The target is Protein S100 from Percomorphaceae.

Target sequence: MSNTQQAMTLLITTFDKYSSKEGDSNTLSKAELKDLLENEFGQMLMKTNDKAALDRIFNDLDRNKDNSVDFKEFVTLVCCLTQLCHEYFVSKK

Starting binder sequence: GESLRERFKRFQKEIFERLEKLEKKHKNKKLIRKLRKFIKKMFKIVKKAIDDDDGDSDRGEWLLYLFKYLLIVFLSNVENDAQ

In silico complex, binder last:
Amino acid sequence: MSNTQQAMTLLITTFDKYSSKEGDSNTLSKAELKDLLENEFGQMLMKTNDKAALDRIFNDLDRNKDNSVDFKEFVTLVCCLTQLCHEYFVSKK
Amino acid sequence: GESLRERFKRFQKEIFERLEKLEKKHKNKKLIRKLRKFIKKMFKIVKKAIDDDDGDSDRGEWLLYLFKYLLIVFLSNVENDAQ
């Protein structure tokens, strides 16, 4: 399996890992979205104020749950993040 | 009271103010201006996705939260690298 195929598989299996916990495998619930973000991206937050602001925004979101984010939305934004990282870190300073 | 559209615009203002501060102190100002252009495109993509959700504000708020999280992760790393 090529590195690109592995990357695609990891994105798919990572989303499925979190989205399948509550039965609806097509979307993330409120709790699943928080778990995904904290486990996959949370350690990359470098500033305490940023983490606190994001936590406050999460706590203010509707507590009535329901499915929130599907795979298309997730992968689209992860690809956008990847493009930003490519622009900044490949250009090196 | 703030609507989803108002929260989106306020977040956009906050990010571009944060990018302006980063540009002033960053050694490679052209790179930061390039990032700003990409981030403008990302805001357009997210706005279209929110608008295409047929006014489902609950899904739009979660999509905006996901976008906020990922963009802030990126910016916190760029700002730390610029130190």

All structures and binding effects described here are predictions drawn from computer models, not measurements.

The first candidate changes the binder's leucine 31 to valine, methionine 42 to leucine and alanine 49 to methionine, all in its second helix. Leu31 rests on the target's Tyr88 and Met42 on Cys80 and Leu84, while Ala49 has no steady partner. At a glance, the set seems neutral for predicted binding, so the starting design remains the template, the best design so far. Val31 and Leu42 keep the old contacts, Val31 adds the target's Ser91, and Met49 reaches its Glu73, Thr76 and Leu77. Extra contact evidently need not bring a gain.

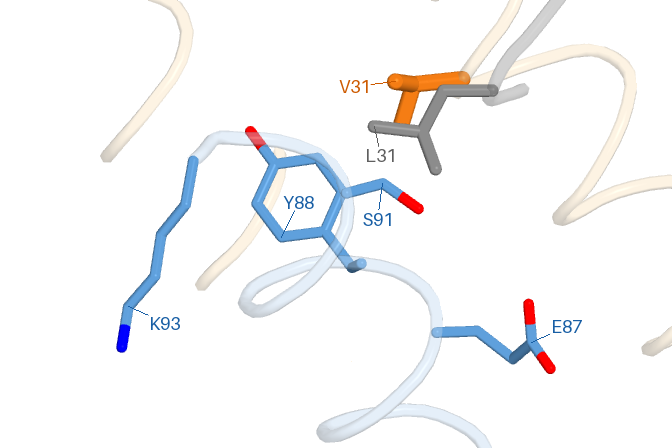
Leucine 31 to valine near the target's Glu87, Tyr88 and Ser91, with the old side chain gray, the new one orange and target residues blue. Dashes in these pictures mark polar contacts in a single prediction; a bond that most other predictions lack is treated as absent in the text.

The next mutations are methionine 42 to asparagine, arginine 59 to histidine and asparagine 80 to alanine. Met42 lies against the target's Cys80 and Leu84. In the third helix, Arg59 hydrogen-bonds to the target's Ser68 backbone and forms salt bridges with Asp70 and Glu73, while Asn80 touches Met46. This variant is predicted to bind more strongly and becomes the template. His59 keeps the backbone bond and both packs against and hydrogen-bonds to Glu73. Asn42 retains only Cys80, and Ala80 still meets Met46. A compact polar ring may suit this acidic spot, though no mutation can be credited separately.

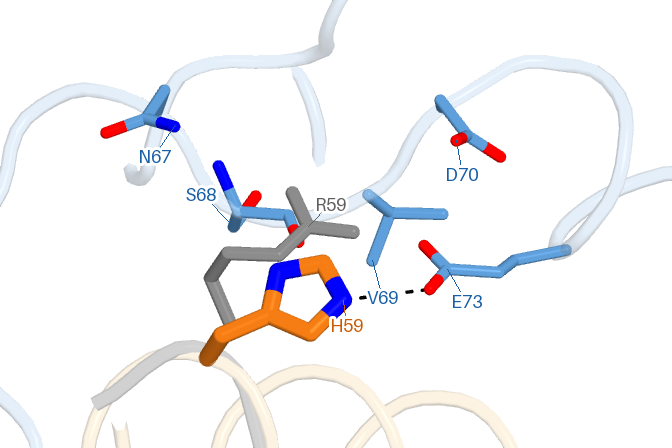
Arginine 59 to histidine beside the target's Ser68, Asp70 and Glu73.

The binder's third helix is now altered by tyrosine 69 to histidine, phenylalanine 74 to leucine and glutamate 79 to tyrosine. Tyr69 sits among the target's Leu37, Phe41, Gly42, Leu45 and Leu54, Phe74 contacts Leu81, Leu84, Cys85 and Tyr88, and Glu79 pairs with Lys47. The predicted grip loosens greatly, and the template stays. No reliable bound structure emerges. Shrinking two aromatics in hydrophobic surroundings while removing a salt bridge is a plausible cause.

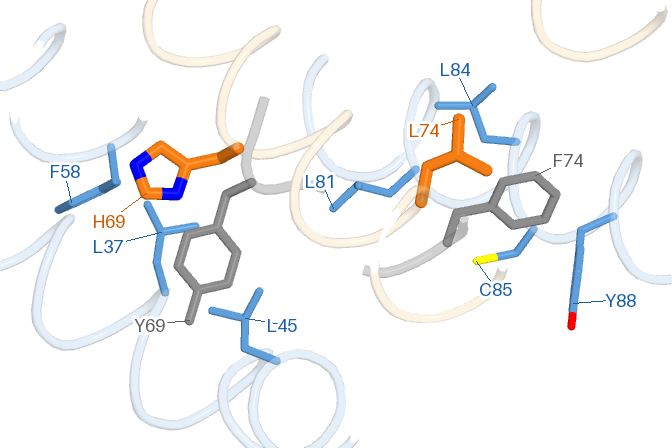
Tyrosine 69 to histidine and phenylalanine 74 to leucine, with the target's Leu37, Leu45, Leu84 and Tyr88.

Another candidate takes leucine 35 to isoleucine, tyrosine 69 to phenylalanine and phenylalanine 74 to tryptophan. Leu35 leans on the target's Tyr88, and the two aromatics occupy the hydrophobic sites just described. Together, these push predicted binding sharply downward. Ile35 adds the target's Glu87, but Phe69 loses Phe41, Gly42 and Leu54 while gaining Ile57, and Trp74 loses Leu81 and Cys85. These sites appear to need a particular shape as well as an aromatic ring.

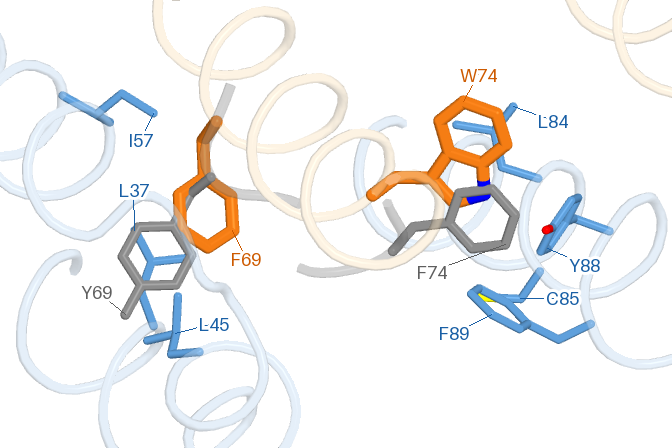
Tyrosine 69 to phenylalanine and phenylalanine 74 to tryptophan, with the target's Leu37, Leu45, Ile57, Leu84 and Tyr88.

Next come isoleucine 39 to leucine, isoleucine 72 to tryptophan and glutamate 79 to tyrosine. Ile39 touches the target's Leu84, Ile72 lies against Asp50 and Leu54, and Glu79 pairs with Lys47. The combination seems to hurt predicted binding badly, and the model cannot place the binder with confidence. Tryptophan may be too large for position 72, and the Lys47 salt bridge is again forfeited.

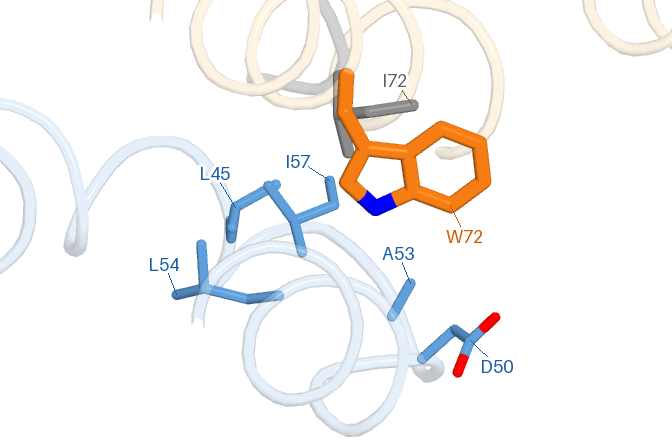
Isoleucine 72 to tryptophan near the target's Leu45, Asp50, Leu54 and Ile57.

Within the third helix, leucine 63 goes to aspartate, tyrosine 65 to isoleucine and lysine 68 to methionine. Leu63 contacts the target's Glu73 and Leu77, Tyr65 spans Leu33, Leu37, Ile57, Phe58 and Leu61, and Lys68 rests on Ile57. This variant is expected to bind much less strongly than the template. Met68 keeps its contact, but Asp63 puts a negative charge beside the target's Glu73, and Ile65 reaches only Phe58 and Leu61. Repulsion and lost hydrophobic coverage probably both contribute.

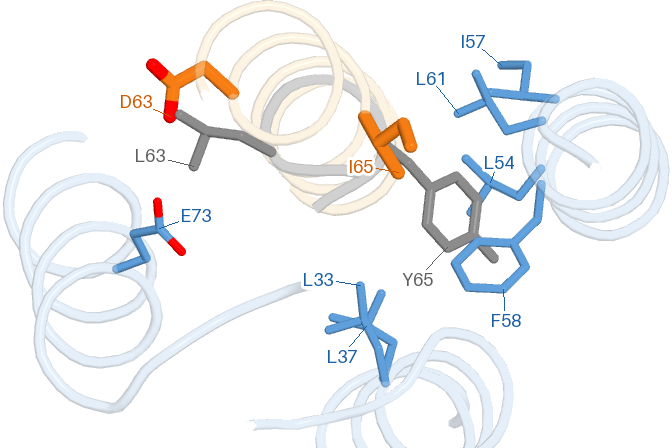
Tyrosine 65 to isoleucine and leucine 63 to aspartate, with the target's Leu37, Phe58, Leu61 and Glu73.

The far end of that helix is altered by serine 76 to valine, glutamate 79 to glutamine and aspartate 81 to tyrosine. Ser76 hydrogen-bonds to the target's Met46 backbone, Glu79 pairs with Lys47, and Asp81 has a hydrogen bond to Tyr88 and a salt bridge to Lys92. The modelled hold weakens severely, leaving no dependable structure. Removing a hydroxyl and two negative charges probably strips this end of its polar anchors.

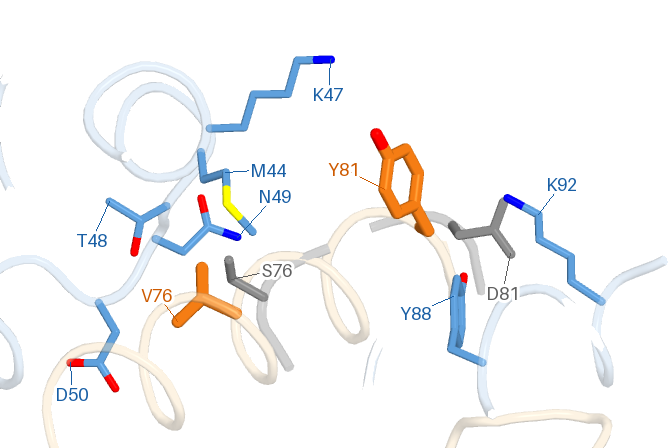
Serine 76 to valine and aspartate 81 to tyrosine, with the target's Met44, Lys47, Tyr88 and Lys92.

The following candidate combines arginine 18 to tyrosine, leucine 31 to isoleucine and aspartate 81 to leucine. Arg18, in the first helix, pairs with the target's Asp50 despite lying near the positive Lys47. Leu31 touches the target's Tyr88 and Ser91, and Asp81 engages Tyr88 and Lys92. Predicted binding falls steeply, and the binder's position becomes uncertain. Since valine at 31 appeared in a neutral candidate, the lost salt bridges are likelier causes than the isoleucine.

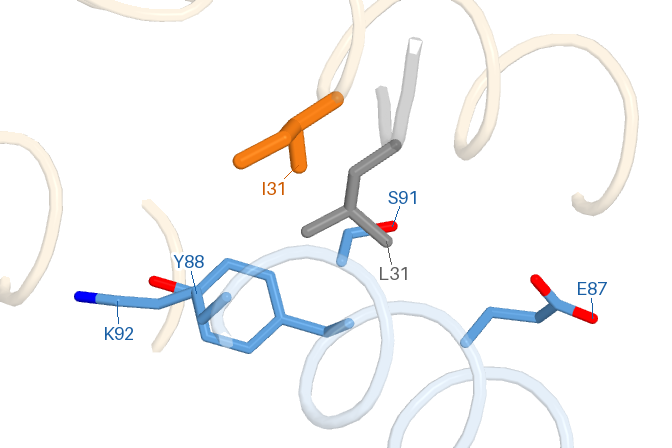
Leucine 31 to isoleucine beside the target's Glu87, Tyr88, Ser91 and Lys92.

Arginine 18 to tyrosine is then joined by phenylalanine 38 to valine and leucine 70 to lysine. Arg18 pairs with the target's Asp50, Phe38 lies over Gln83 and Glu87, and Leu70 nestles among Phe41, Leu77, Val78 and Leu81. The set looks very damaging to predicted binding, and no trustworthy complex results. Burying a lysine's charge among nonpolar side chains is usually costly and may be the main problem.

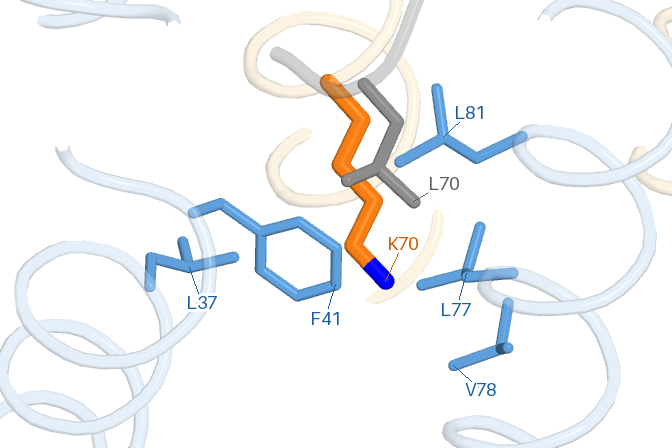
Leucine 70 to lysine among the target's Phe41, Leu77, Val78 and Leu81.

Another set changes phenylalanine 38 to isoleucine, isoleucine 72 to leucine and phenylalanine 74 to methionine. The old residues meet the target at Gln83 and Glu87, at Asp50 and Leu54, and around Leu84 and Tyr88, respectively. It seems that this variant binds less strongly in the model, so the template stands. All three replacements keep their partners, and Ile38 adds the target's Leu84, although the binder's His26 loses its hydrogen bond to the target's Tyr88. The contacts explain little, but a flexible methionine may fit less snugly than a ring.

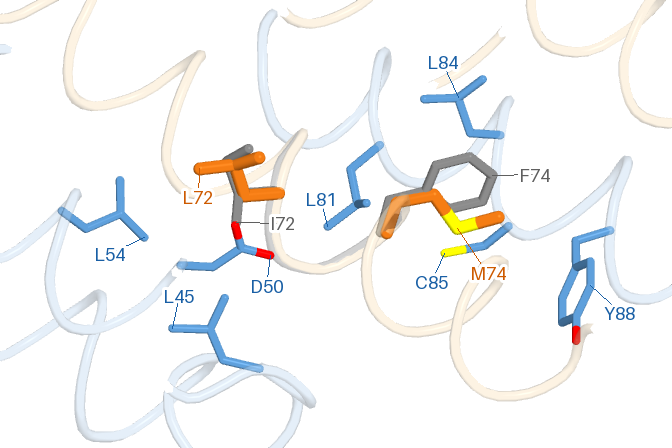
Phenylalanine 74 to methionine and isoleucine 72 to leucine, with the target's Asp50, Leu54, Leu84 and Tyr88.

The binder is next altered by arginine 18 to tryptophan, tyrosine 69 to lysine and leucine 70 to tyrosine. Arg18 pairs with the target's Asp50, while Tyr69 and Leu70 fill adjoining hydrophobic sites that share its Phe41. The predicted grip is greatly loosened, with no convincing bound arrangement. A buried charge at 69, crowding at 70 and the missing salt bridge could each be responsible.

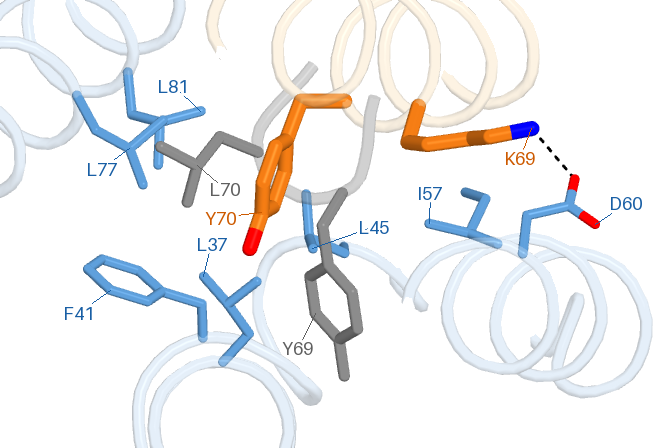
Leucine 70 to tyrosine and tyrosine 69 to lysine, with the target's Leu37, Phe41, Leu45 and Leu77.

Now aspartate 58 becomes glutamate, glutamate 61 becomes lysine and valine 78 becomes isoleucine. Asp58 forms a salt bridge with the target's Lys65, Glu61 only grazes Leu61, and Val78 touches Tyr88. These mutations drive computed binding far down. Glu58 gives up the salt bridge and merely brushes the target's Asn67, while Lys61 and Ile78 keep the old contacts. Elsewhere, the binder's His59 loses its bond to the target's Ser68, and its Tyr69 leaves the target's Phe41. The helix may have shifted, though the local contacts hardly explain so large a drop.

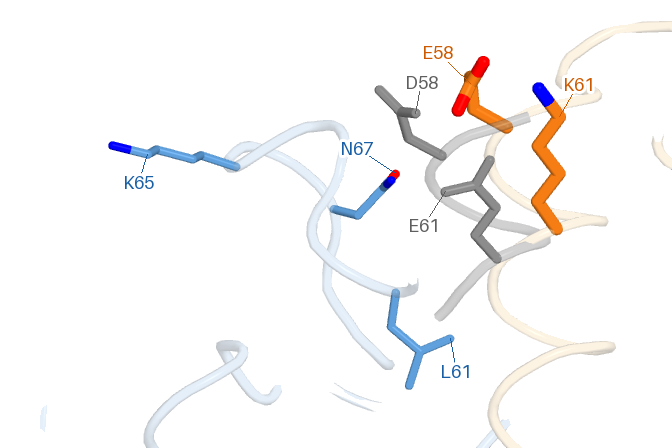
Aspartate 58 to glutamate and glutamate 61 to lysine, with the target's Leu61, Lys65 and Asn67.

The next candidate carries arginine 18 to lysine, valine 73 to isoleucine and asparagine 77 to tyrosine. Arg18 pairs with the target's Asp50, Val73 contacts Met44 and Leu45, and Asn77 hydrogen-bonds to the Met44 backbone and touches Met46. The changes appear to harm predicted binding considerably. Ile73 keeps its partners, but Lys18 finds no steady one, and Tyr77 trades the backbone bond for contact with the target's Lys47 and Phe89. Positive charge alone may not substitute for arginine's reach, nor bulk for a well-placed hydrogen bond.

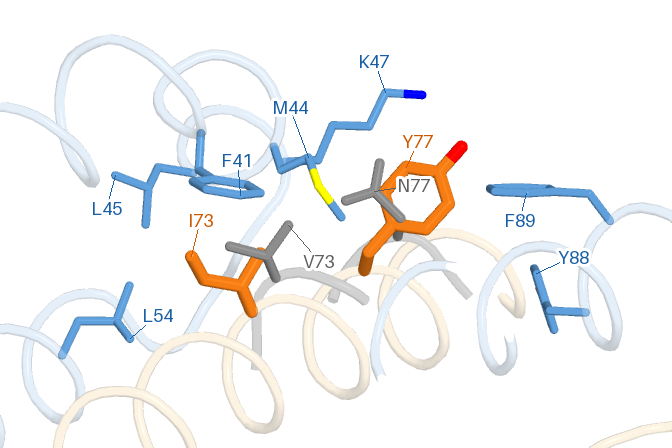
Valine 73 to isoleucine and asparagine 77 to tyrosine, with the target's Met44, Leu45, Lys47 and Phe89.

Leucine 35 to valine, phenylalanine 74 to tryptophan and alanine 80 to histidine follow. Leu35 touches the target's Tyr88, Phe74 contacts Leu81, Leu84, Cys85 and Tyr88, and Ala80 meets Met46. This variant is predicted to bind less strongly than the template. All those contacts survive, and Trp74 adds a hydrogen bond to the target's Leu84 backbone, so the cause is unclear. The earlier tryptophan candidate fared worse still, which hints that its other mutations, at 35 and 69, added to the damage.

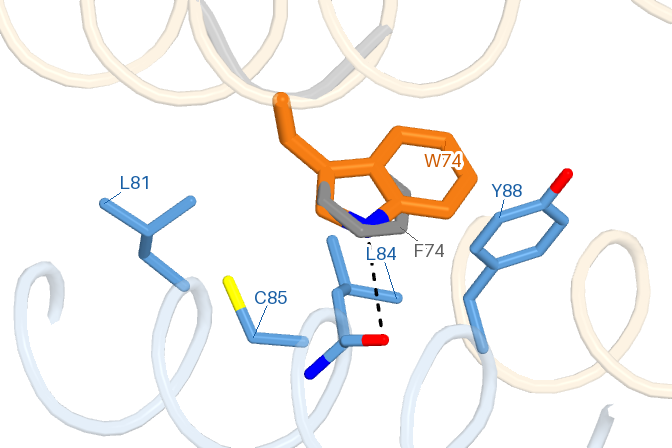
Phenylalanine 74 to tryptophan among the target's Leu81, Leu84, Cys85 and Tyr88.

The template is then altered by leucine 31 to lysine, isoleucine 72 to arginine and phenylalanine 74 to methionine. Leu31 and Phe74 both touch the target's Tyr88, and Ile72 lies against Asp50 and Leu54. The expected hold is much weaker, and no bound position is well supported. Methionine 74 previously accompanied a smaller loss, so the charges introduced at packing positions probably add to the harm, even with the target's Asp50 nearby.

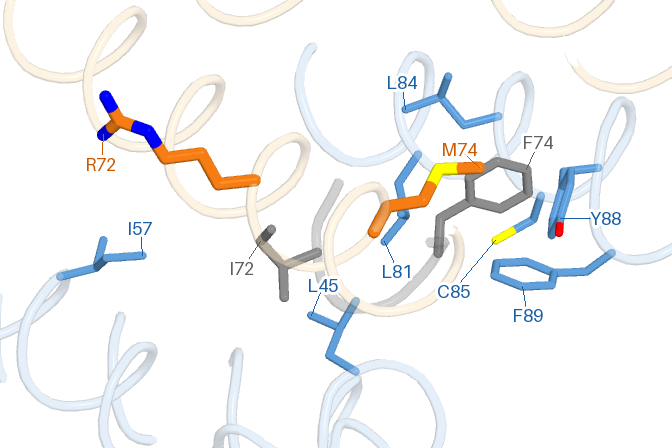
Phenylalanine 74 to methionine and isoleucine 72 to arginine, with the target's Leu45, Ile57, Leu84 and Tyr88.

Another candidate changes phenylalanine 38 to tyrosine, serine 76 to tyrosine and aspartate 81 to tryptophan. Phe38 covers the target's Gln83 and Glu87, Ser76 bonds to the Met46 backbone, and Asp81 bonds to Tyr88 and Lys92. The net effect is a steep fall in predicted binding. Tyr38 gains a hydrogen bond to the target's Glu87, but Tyr76 moves onto Thr48 and Leu54, and Trp81 keeps only packing contacts. The binder's Arg18 also loses its salt bridge. Large rings seem poor replacements for the small polar residues at this end.

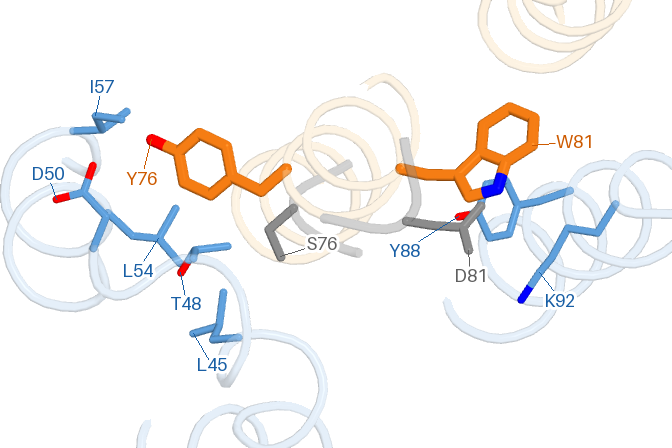
Serine 76 to tyrosine and aspartate 81 to tryptophan, with the target's Thr48, Leu54, Tyr88 and Lys92.

Next, arginine 7 goes to lysine, arginine 18 to glutamate and lysine 68 to glutamate. Arg7 has no steady target contact, Arg18 pairs with the target's Asp50, and Lys68 rests on Ile57. The set seems to hurt modelled binding severely. Lys7 and Glu18 have no lasting partners, while Glu68 still touches Ile57. The salt bridge is gone, and the added negative charge may be unwelcome on a face of the target that carries Asp50.

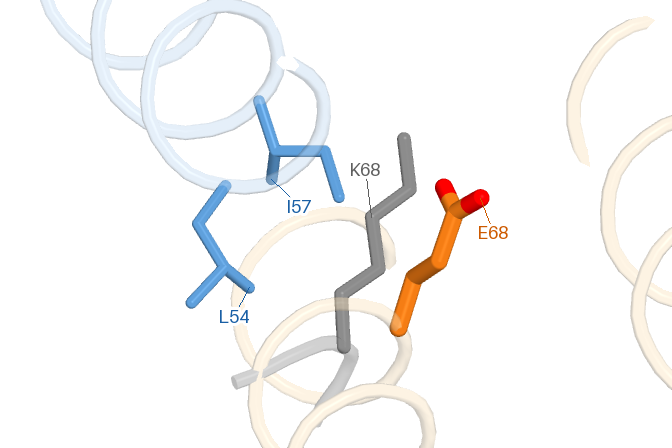
Lysine 68 to glutamate near the target's Leu54 and Ile57.

A further candidate combines alanine 49 to methionine, tryptophan 62 to serine and alanine 80 to phenylalanine. Ala49 has no steady partner, Trp62 contacts the target's Lys30, Leu61 and Ser68, and Ala80 touches Met46. This variant is predicted to bind more strongly and becomes the template. Met49 reaches the target's Glu73, Ser62 keeps only Ser68, and Phe80 lies against Met46. The binder's Leu66 also gains the target's Leu33. Removing the tryptophan may let the helix settle, or phenylalanine may cover Met46 better. Methionine 49 appeared earlier in a neutral set, and none of the three is tested alone.

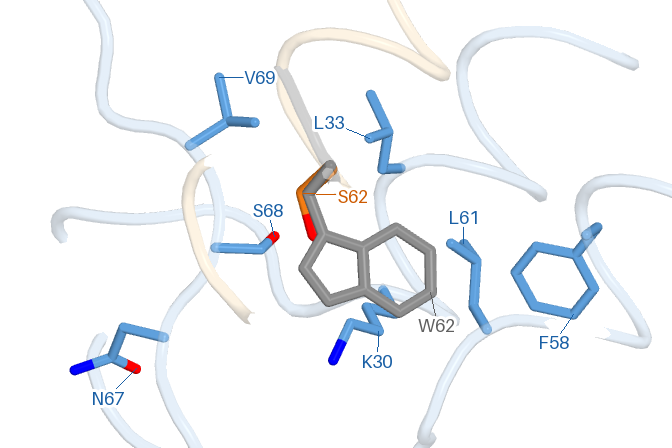
Tryptophan 62 to serine near the target's Lys30, Leu33, Leu61 and Ser68.

This design is the best overall, with a confidently modelled interface and stronger predicted binding than the start. It carries Asn42, Met49, His59, Ser62 and Phe80.

Final binder sequence: GESLRERFKRFQKEIFERLEKLEKKHKNKKLIRKLRKFIKKNFKIVKKMIDDDDGDSDHGESLLYLFKYLLIVFLSNVEFDAQ

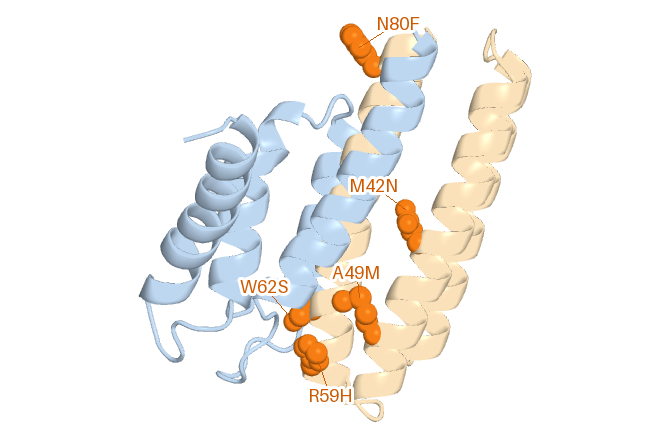
The whole final complex, with the target pale blue, the binder pale orange and the side chains that differ from the start as orange spheres.

The predictions favor a binder whose third helix presents a closely fitted hydrophobic face. Its Tyr65 and Tyr69 cover the target's surface around Leu37, its Leu70 fits between the target's Phe41 and Leu81, and its Phe74 meets the target's Leu84 and Tyr88. Medium-sized aliphatic residues at binder positions 63, 66, 72 and 73 complete that face.

Around it, the models favor specific polar partners: the binder's Arg18 for the target's Asp50, Glu79 for Lys47, Asp81 for Tyr88 and Lys92, and His59 for Ser68 and Glu73. The binder's Ser76 and Asn77 supply hydrogen bonds to the target's backbone at Met46 and Met44. Binder positions 42, 49, 62 and 80 appear more accommodating, with small polar residues at 42 and 62 and larger hydrophobic ones at 49 and 80 in the best design.

Because the mutations came in groups, each preference is an inference. Taken together, the predictions argue against charges in the hydrophobic face, reshaping the aromatics at binder positions 65, 69 and 74, an acidic residue beside the target's Glu73, and trading polar anchors for bulky rings.